The target is the DNA-binding transcriptional regulator YhcF (GntR family), from the Terrabacteria group.

Target sequence: MFEDSRPIFQQLAERIVDDILRGRYEEGGQVPSTNELASYLRINPATAGKGLGLLVDRGILVKRRGIGMFVAEGTTERIAAERRDRFVQDFIQPMLAEASTIGLDRAALRRLIDESHTPDEPAPGAEPGEPPAPAAETE

Starting binder sequence: SEEEELEAFERLYRRRKFLMIMIQLLLRLVARASSEEEAERYRRAAQRHQDRYDQVRREMEAAAAQ

Predicted starting complex, target first:
Amino acid sequence: MFEDSRPIFQQLAERIVDDILRGRYEEGGQVPSTNELASYLRINPATAGKGLGLLVDRGILVKRRGIGMFVAEGTTERIAAERRDRFVQDFIQPMLAEASTIGLDRAALRRLIDESHTPDEPAPGAEPGEPPAPAAETE
Amino acid sequence: SEEEELEAFERLYRRRKFLMIMIQLLLRLVARASSEEEAERYRRAAQRHQDRYDQVRREMEAAAAQ
């Protein structure tokens, strides 16, 4: 299920990127069509098209007219690197700044990381089940 | 441009997500604190992050209204 606070097309685009990074869609592999995604996720086809179009505009997907949309070559590592950089800037650096402010040193931070449990389930807004893979289902 | 506006909105979303995670972490630190002074420090930090979260939420609502 999608969150109400964000445009659905942005959330769809993010899910597709996550699936690429997790290896559900390989480079050169086909992703589900606009209509398949709209039907599976129960969203407006125009919204699904806008989400996929965003990824085409960003060079993550390539449209092959009359055939479908495919993961662009050389994109997976670029996306992963960008995601890691944003993770450092948006999460790690502000966390370290706050830790310094409240007197939480590096040893305490390491203990928190070691004691924390990584969630086994996605966030409550995540769609249960996954869309069909039009080309390949294995890595 | 439209692409820049979308990127700005996505940054606000990530910032809100970070603030939510920090609030949860700080409240866990309250529960594990070894002294009341330490617990109060974590509570104040959690409140600061809640205030920032509320501000980011308002900014996102304003951006979505456009």

Every structure and every effect on binding described here is a computed prediction, and none has been measured.

## Round 1: R41V

Under R41V, the interface with the target is predicted to become stronger. In the starting design, R41 on the binder's second helix lies against target I102 and hydrogen-bonds to its backbone. Valine gives up the hydrogen bond but keeps the nonpolar contact. A compact hydrophobic side chain probably suits the isoleucine better than a long, charged one that is costly to hold still. This variant becomes the incumbent.

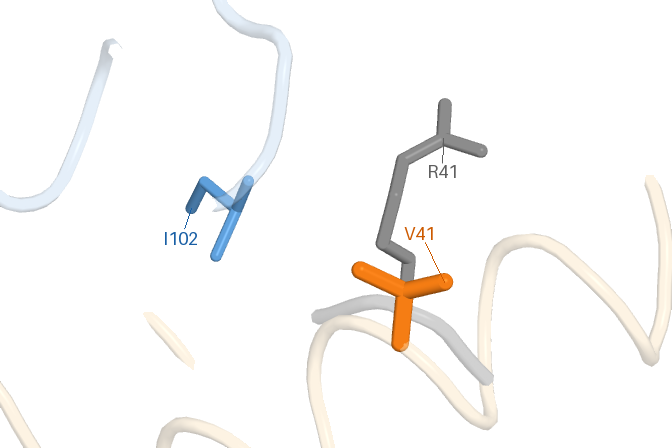
R41V beside target I102, with the old side chain in gray, the new one in orange and target residues in blue. The close-ups each come from a single predicted structure, whose polar contacts are dashed; the text goes by what most predictions agree on, which may be fewer bonds.

## Round 2: M22L

The predicted call on M22L is that it reduces binding. M22, on the binder's first helix, rests against target M95 and E98, and leucine touches the same residues. The binder shifts on the target, however, and its H49 gains a hydrogen bond to target E98. Leucine is branched and less flexible than methionine, which might account for the shift, but the contacts do not explain the loss. The incumbent stays.

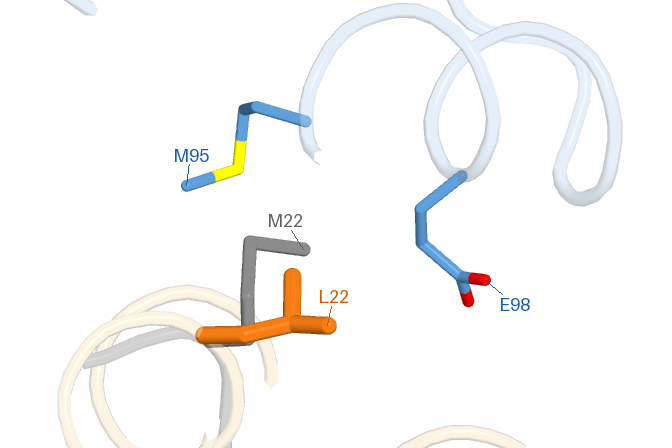
M22L with target M95 and E98.

## Round 3: L6I

The L6I variant is predicted to outperform the incumbent in binding the target. Near the start of the first helix, binder L6 sits against target F9, Q10 and L54 and makes a backbone hydrogen bond with Q10. Isoleucine keeps these neighbors without the hydrogen bond. As the two side chains are equal in size and both hydrophobic, the gain may come from shape, with the earlier branch fitting this largely nonpolar patch better. L6I is carried forward alongside R41V.

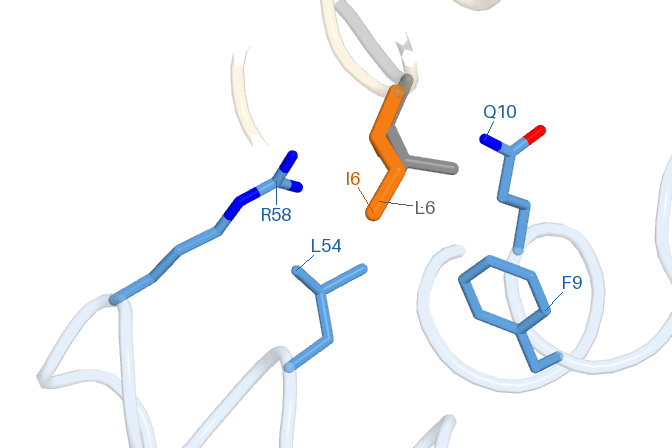
L6I with target F9, Q10, L54 and R58.

## Round 4: F9M, M22L and Q24P

Once F9M, M22L and Q24P are made, the modelled interaction with the target is strengthened. All three lie on the first helix. Binder F9 covers R6 and P7 in a target loop, and the more flexible methionine keeps that contact while also reaching target Q10. L22 again meets target M95 and E98. Position 24 has no lasting contact as either glutamine or proline, though a proline can bend a helix. Elsewhere, binder L25 settles against target L112, and binder H49 hydrogen-bonds to target E98.

The wider nonpolar contact is a plausible source of the gain, but no single replacement can take the credit. M22L is unfavorable alone in round 2, where the H49 hydrogen bond also appears, so its effect either depends on context or is outweighed here. All three replacements enter the incumbent.

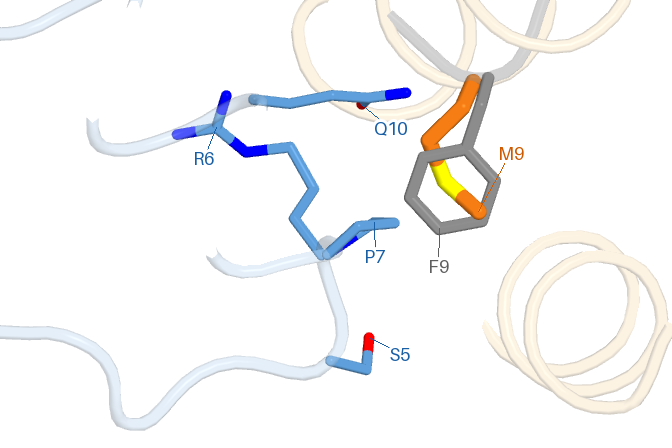
F9M with target S5, R6, P7 and Q10.

## Round 5: R32Q

Following R32Q, the complex with the target is predicted to be about equally stable. R32, toward the end of the binder's first helix, forms a salt bridge with target E115, whereas the shorter, neutral glutamine only grazes it. The bridge seems to contribute little, as is common for charge pairs that compete with water. The incumbent keeps R32.

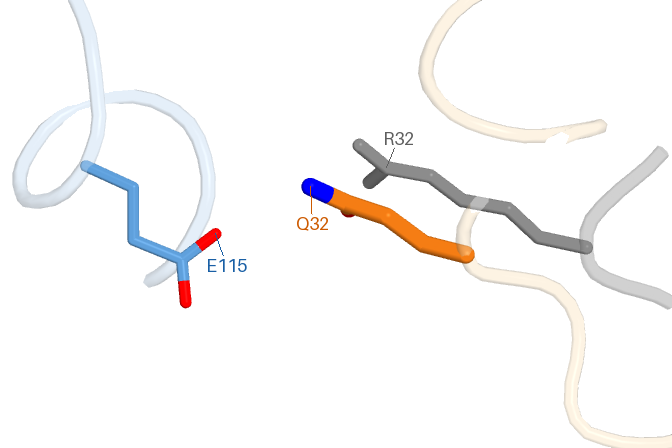
R32Q with target E115.

## Round 6: A62E

Under A62E, the computed interface becomes neither stronger nor weaker. Position 62 is near the end of the binder's second helix, and neither alanine nor glutamate has a steady partner on the target. The added charge apparently has nothing to act on, and the replacement is not kept.

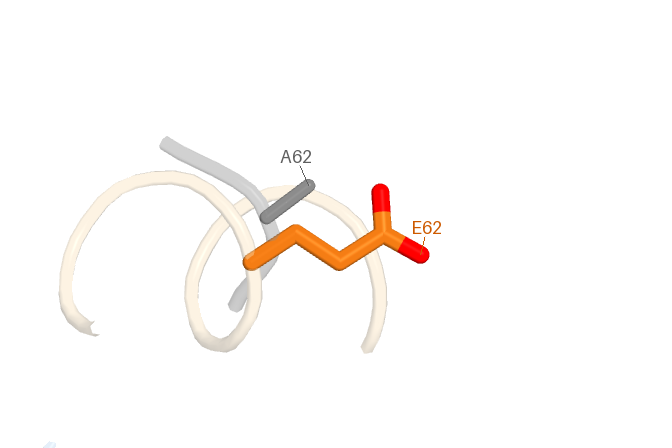
A62E, with no target residue close enough to be drawn.

## Round 7: R15H, H49N and E61R

For R15H, H49N and E61R together, the prediction is essentially no change in binding. Binder positions 15 and 61, on the first and second helices, stay out of regular contact with the target before and after. H49, on the second helix, both leans on target E98 and hydrogen-bonds to it. Asparagine loses the packing, but its amide can still donate a hydrogen bond to the glutamate, which may be enough here. The incumbent is unchanged.

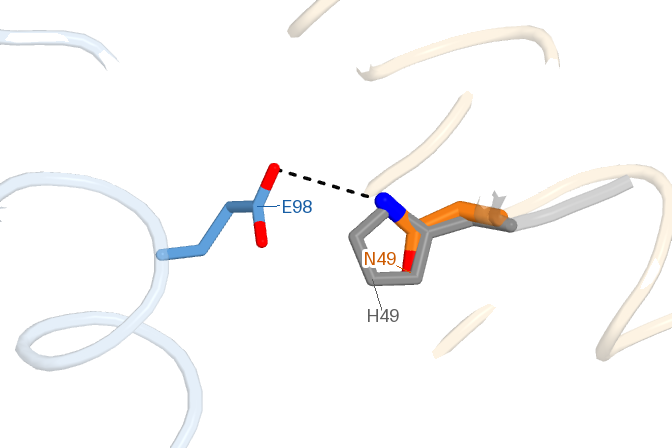
H49N with target E98.

## Round 8: V30I

The V30I variant's predicted binding parallels the incumbent's. The replacement adds a little hydrophobic bulk late in the binder's first helix, where neither side chain engages the target. The extra carbon presumably covers no new target surface, and V30 stays.

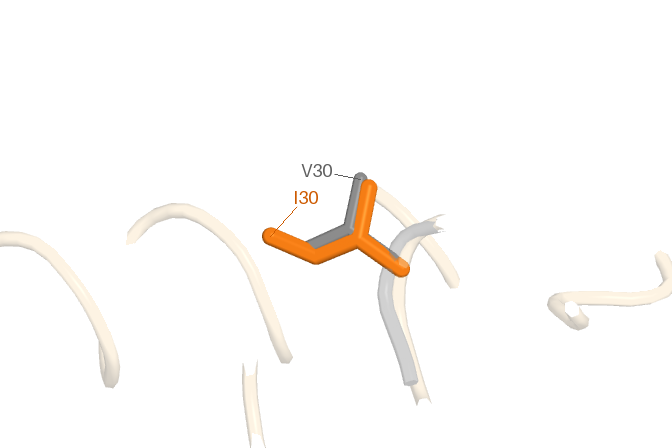
V30I, with no target residue close enough to be drawn.

## Round 9: E7R, F18V and Y42K

Once E7R, F18V and Y42K are made, the predicted interaction is severely undermined, and the binder can no longer be placed reliably on the target. In the incumbent, binder F18 lies in the middle of the first helix against a hydrophobic patch of target F91, P94 and M95. Y42, on the second helix, covers target I102 and L104, while binder E7 only brushes target R58.

Each replacement could do harm. Valine is much smaller than phenylalanine, lysine brings a charge to a nonpolar surface, and arginine at position 7 puts like charges near each other. Their shares cannot be separated, and none is kept.

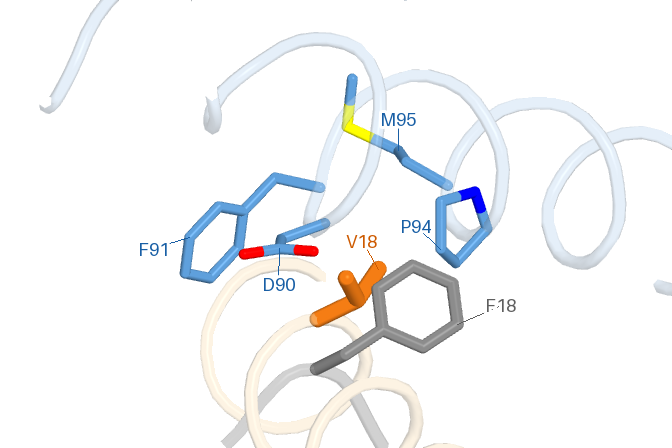
F18V with target D90, F91, P94 and M95.

## Round 10: R32Q, H49N and D51R

Following R32Q, H49N and D51R, the modelled complex is about as stable as the incumbent's. Binder Q32 loses touch with target E115, and N49 again keeps the hydrogen bond to target E98 without the histidine's packing. Position 51, on the second helix, makes no consistent contact with either charge. Binder R52 now forms a salt bridge with target E98, but the overall exchange of polar contacts brings no evident benefit. The incumbent stands.

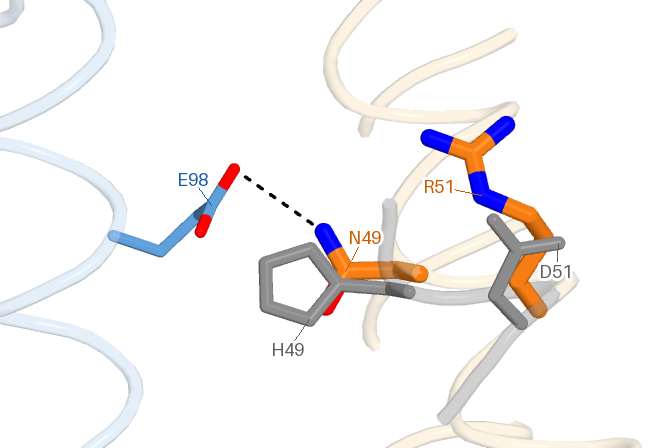
H49N and D51R with target E98.

## Round 11: R15H, Q47R and A62E

Under R15H, Q47R and A62E, the interface is expected to be neither stronger nor weaker. Position 15 on the binder's first helix and positions 47 and 62 on its second have no stable target contacts, old or new. Rearranging charge away from the interface seems to matter little, and these replacements are set aside.

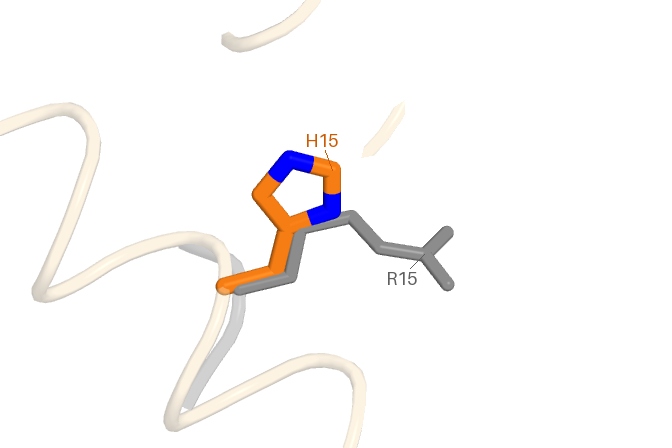
R15H, with no target residue close enough to be drawn.

## Round 12: Y13I, F18L and R48K

The predicted call on Y13I, F18L and R48K is a large reduction in binding, with no dependable bound arrangement remaining. In the incumbent, Y13 on the first helix lies against target R6, F18 meets target F91, P94 and M95, and R48 on the second helix pairs with target E98.

These replacements look mild, since the first two supply hydrophobic side chains and the third keeps the charge. Yet isoleucine and leucine lack the flat rings that can lie along an arginine or a proline, and lysine offers fewer hydrogen-bonding geometries than arginine. Loss of aromatic surface is a reasonable suspect, though it is not isolated. The incumbent is retained.

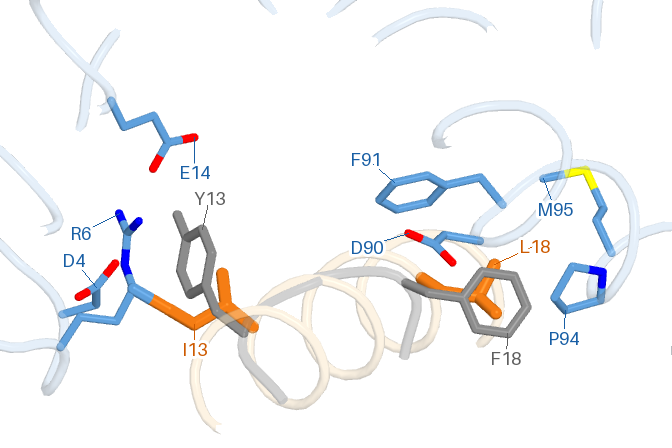
F18L and Y13I with target D4, R6, E14, D90, F91, P94 and M95.

## Round 13: R16H, L22N and H49N

The variant with R16H, L22N and H49N is predicted to fall far short of the incumbent, and its position on the target becomes uncertain. H49N is tolerated in rounds 7 and 10, and R16, on the binder's first helix, only skims target S5. That leaves L22N as the likeliest cause, because it puts a small polar amide where leucine meets target M95 and E98. The inference fits the earlier rounds, in which both methionine and leucine support a well-defined complex. Nothing is carried forward.

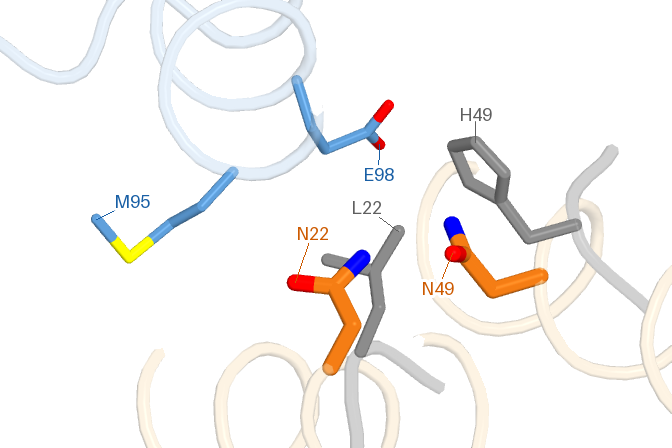
L22N and H49N with target M95 and E98.

## Round 14: Q47R

Once Q47R is made, predicted binding is preserved at about the incumbent's level. Neither glutamine nor arginine at this second-helix position holds a contact with the target. Binder L25 loses its contact with target L112 at no apparent cost, which suggests that this contact is not essential. Q47 stays.

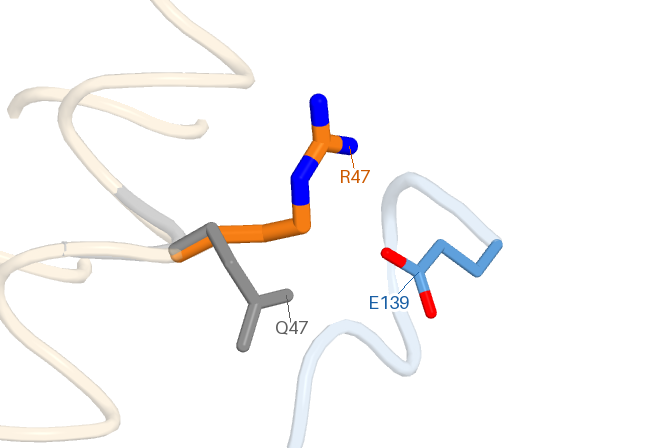
Q47R with target E139, the old binder laid onto the new pose.

## Round 15: I6Q, R16I and I21V

Following I6Q, R16I and I21V, the complex is predicted to be far less stable. Along the first helix, binder Q6 still touches target F9 but loses isoleucine's contacts with target Q10 and L54. I16 drops the marginal contact with target S5, and V21 stays against target F91 despite being smaller.

The losses extend to unchanged residues: binder M9 leaves target Q10, binder E10 loses its salt bridge to target R58, and binder R14 no longer rests on target R86. A polar side chain at position 6 plausibly loosens this end of the helix, although the other replacements may contribute. The incumbent remains.

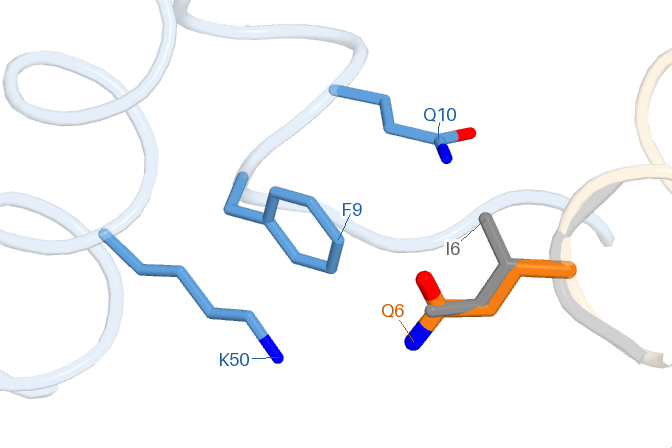
I6Q with target F9, Q10 and K50, the old binder laid onto the new pose.

## Round 16: H49N

Under H49N alone, the interface is predicted to be about as strong as before. Asparagine keeps the hydrogen bond to target E98 and loses the ring's packing, while binder R52 again forms a salt bridge to that glutamate. The histidine ring thus appears dispensable, which supports looking to the other replacements for the loss in round 13. With no gain, H49 stays.

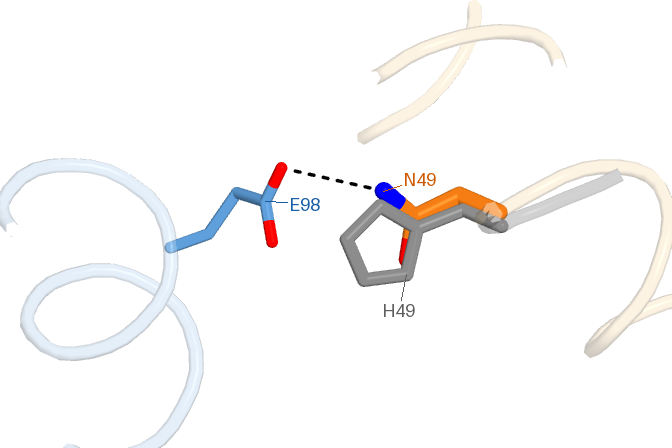
H49N with target E98.

## Round 17: E10W, F18L and H49R

For E10W, F18L and H49R, the predicted call is sharply reduced binding, and no trustworthy placement of the binder emerges. Tryptophan at binder position 10 cannot make the glutamate's salt bridge with target R58, and it adds considerable bulk. Leucine again removes the ring that meets target F91, P94 and M95. Arginine could in principle pair with target E98, though it is much longer than H49.

Every variant that replaces F18 suffers a large predicted loss, which makes that residue the common suspect, but each carries other replacements too. The incumbent is kept.

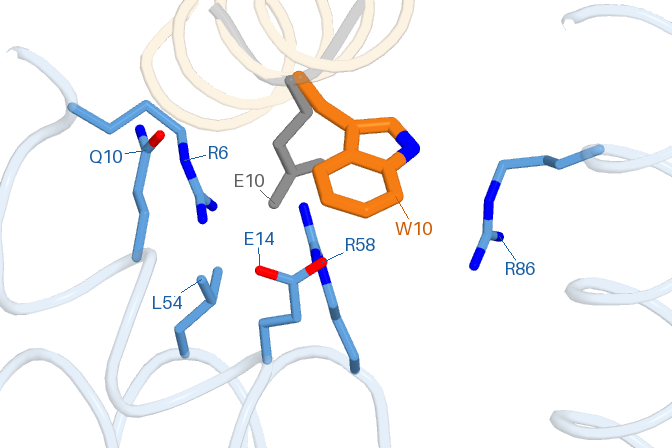
E10W with target R6, Q10, E14, L54, R58 and R86, the variant laid onto the earlier design's pose.

## The resulting design

The best design overall is the round 4 variant, which carries L6I, F9M, M22L, Q24P and R41V. It is predicted to bind far better than the starting design, with a confidently modelled interface.

Final binder sequence: SEEEEIEAMERLYRRRKFLMILIPLLLRLVARASSEEEAEVYRRAAQRHQDRYDQVRREMEAAAAQ

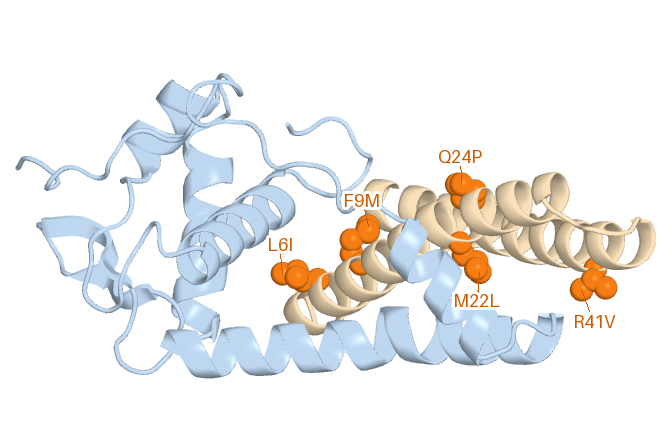
The whole final complex, with the target in pale blue, the binder in pale orange and side chains that differ from the start as orange spheres.

## What this target wants

The predictions favor a long helix that presents hydrophobic side chains to separate patches of the target. At one end, binder position 6 meets target F9, Q10 and L54, with isoleucine preferred to leucine. Binder M9 and Y13 cover the neighboring target loop around R6. In the middle, binder K17, F18 and I21 gather around target F91, and F18 also reaches P94 and M95, so an aromatic ring at 18 is the safest choice. Position 22 appears to need a nonpolar side chain against target M95, although leucine's merit over methionine is unproven. On the second helix, valine is favored over arginine at 41 against target I102, with Y42 alongside.

Polar contacts seem to vary in importance. Binder E10 with target R58 and binder R48 with target E98 are worth keeping, since they are changed only in combinations with large predicted losses. The bridge from binder R32 to target E115 is expendable, and either histidine or asparagine serves at 49. The replacements tried at binder positions 15, 30, 47, 51, 61 and 62 offer no predicted gain.

The predictions argue against polar side chains at binder positions 6 and 22, and against giving up the rings at 13, 18 and 42. These warnings all rest on combined replacements, and the support is most consistent for keeping F18.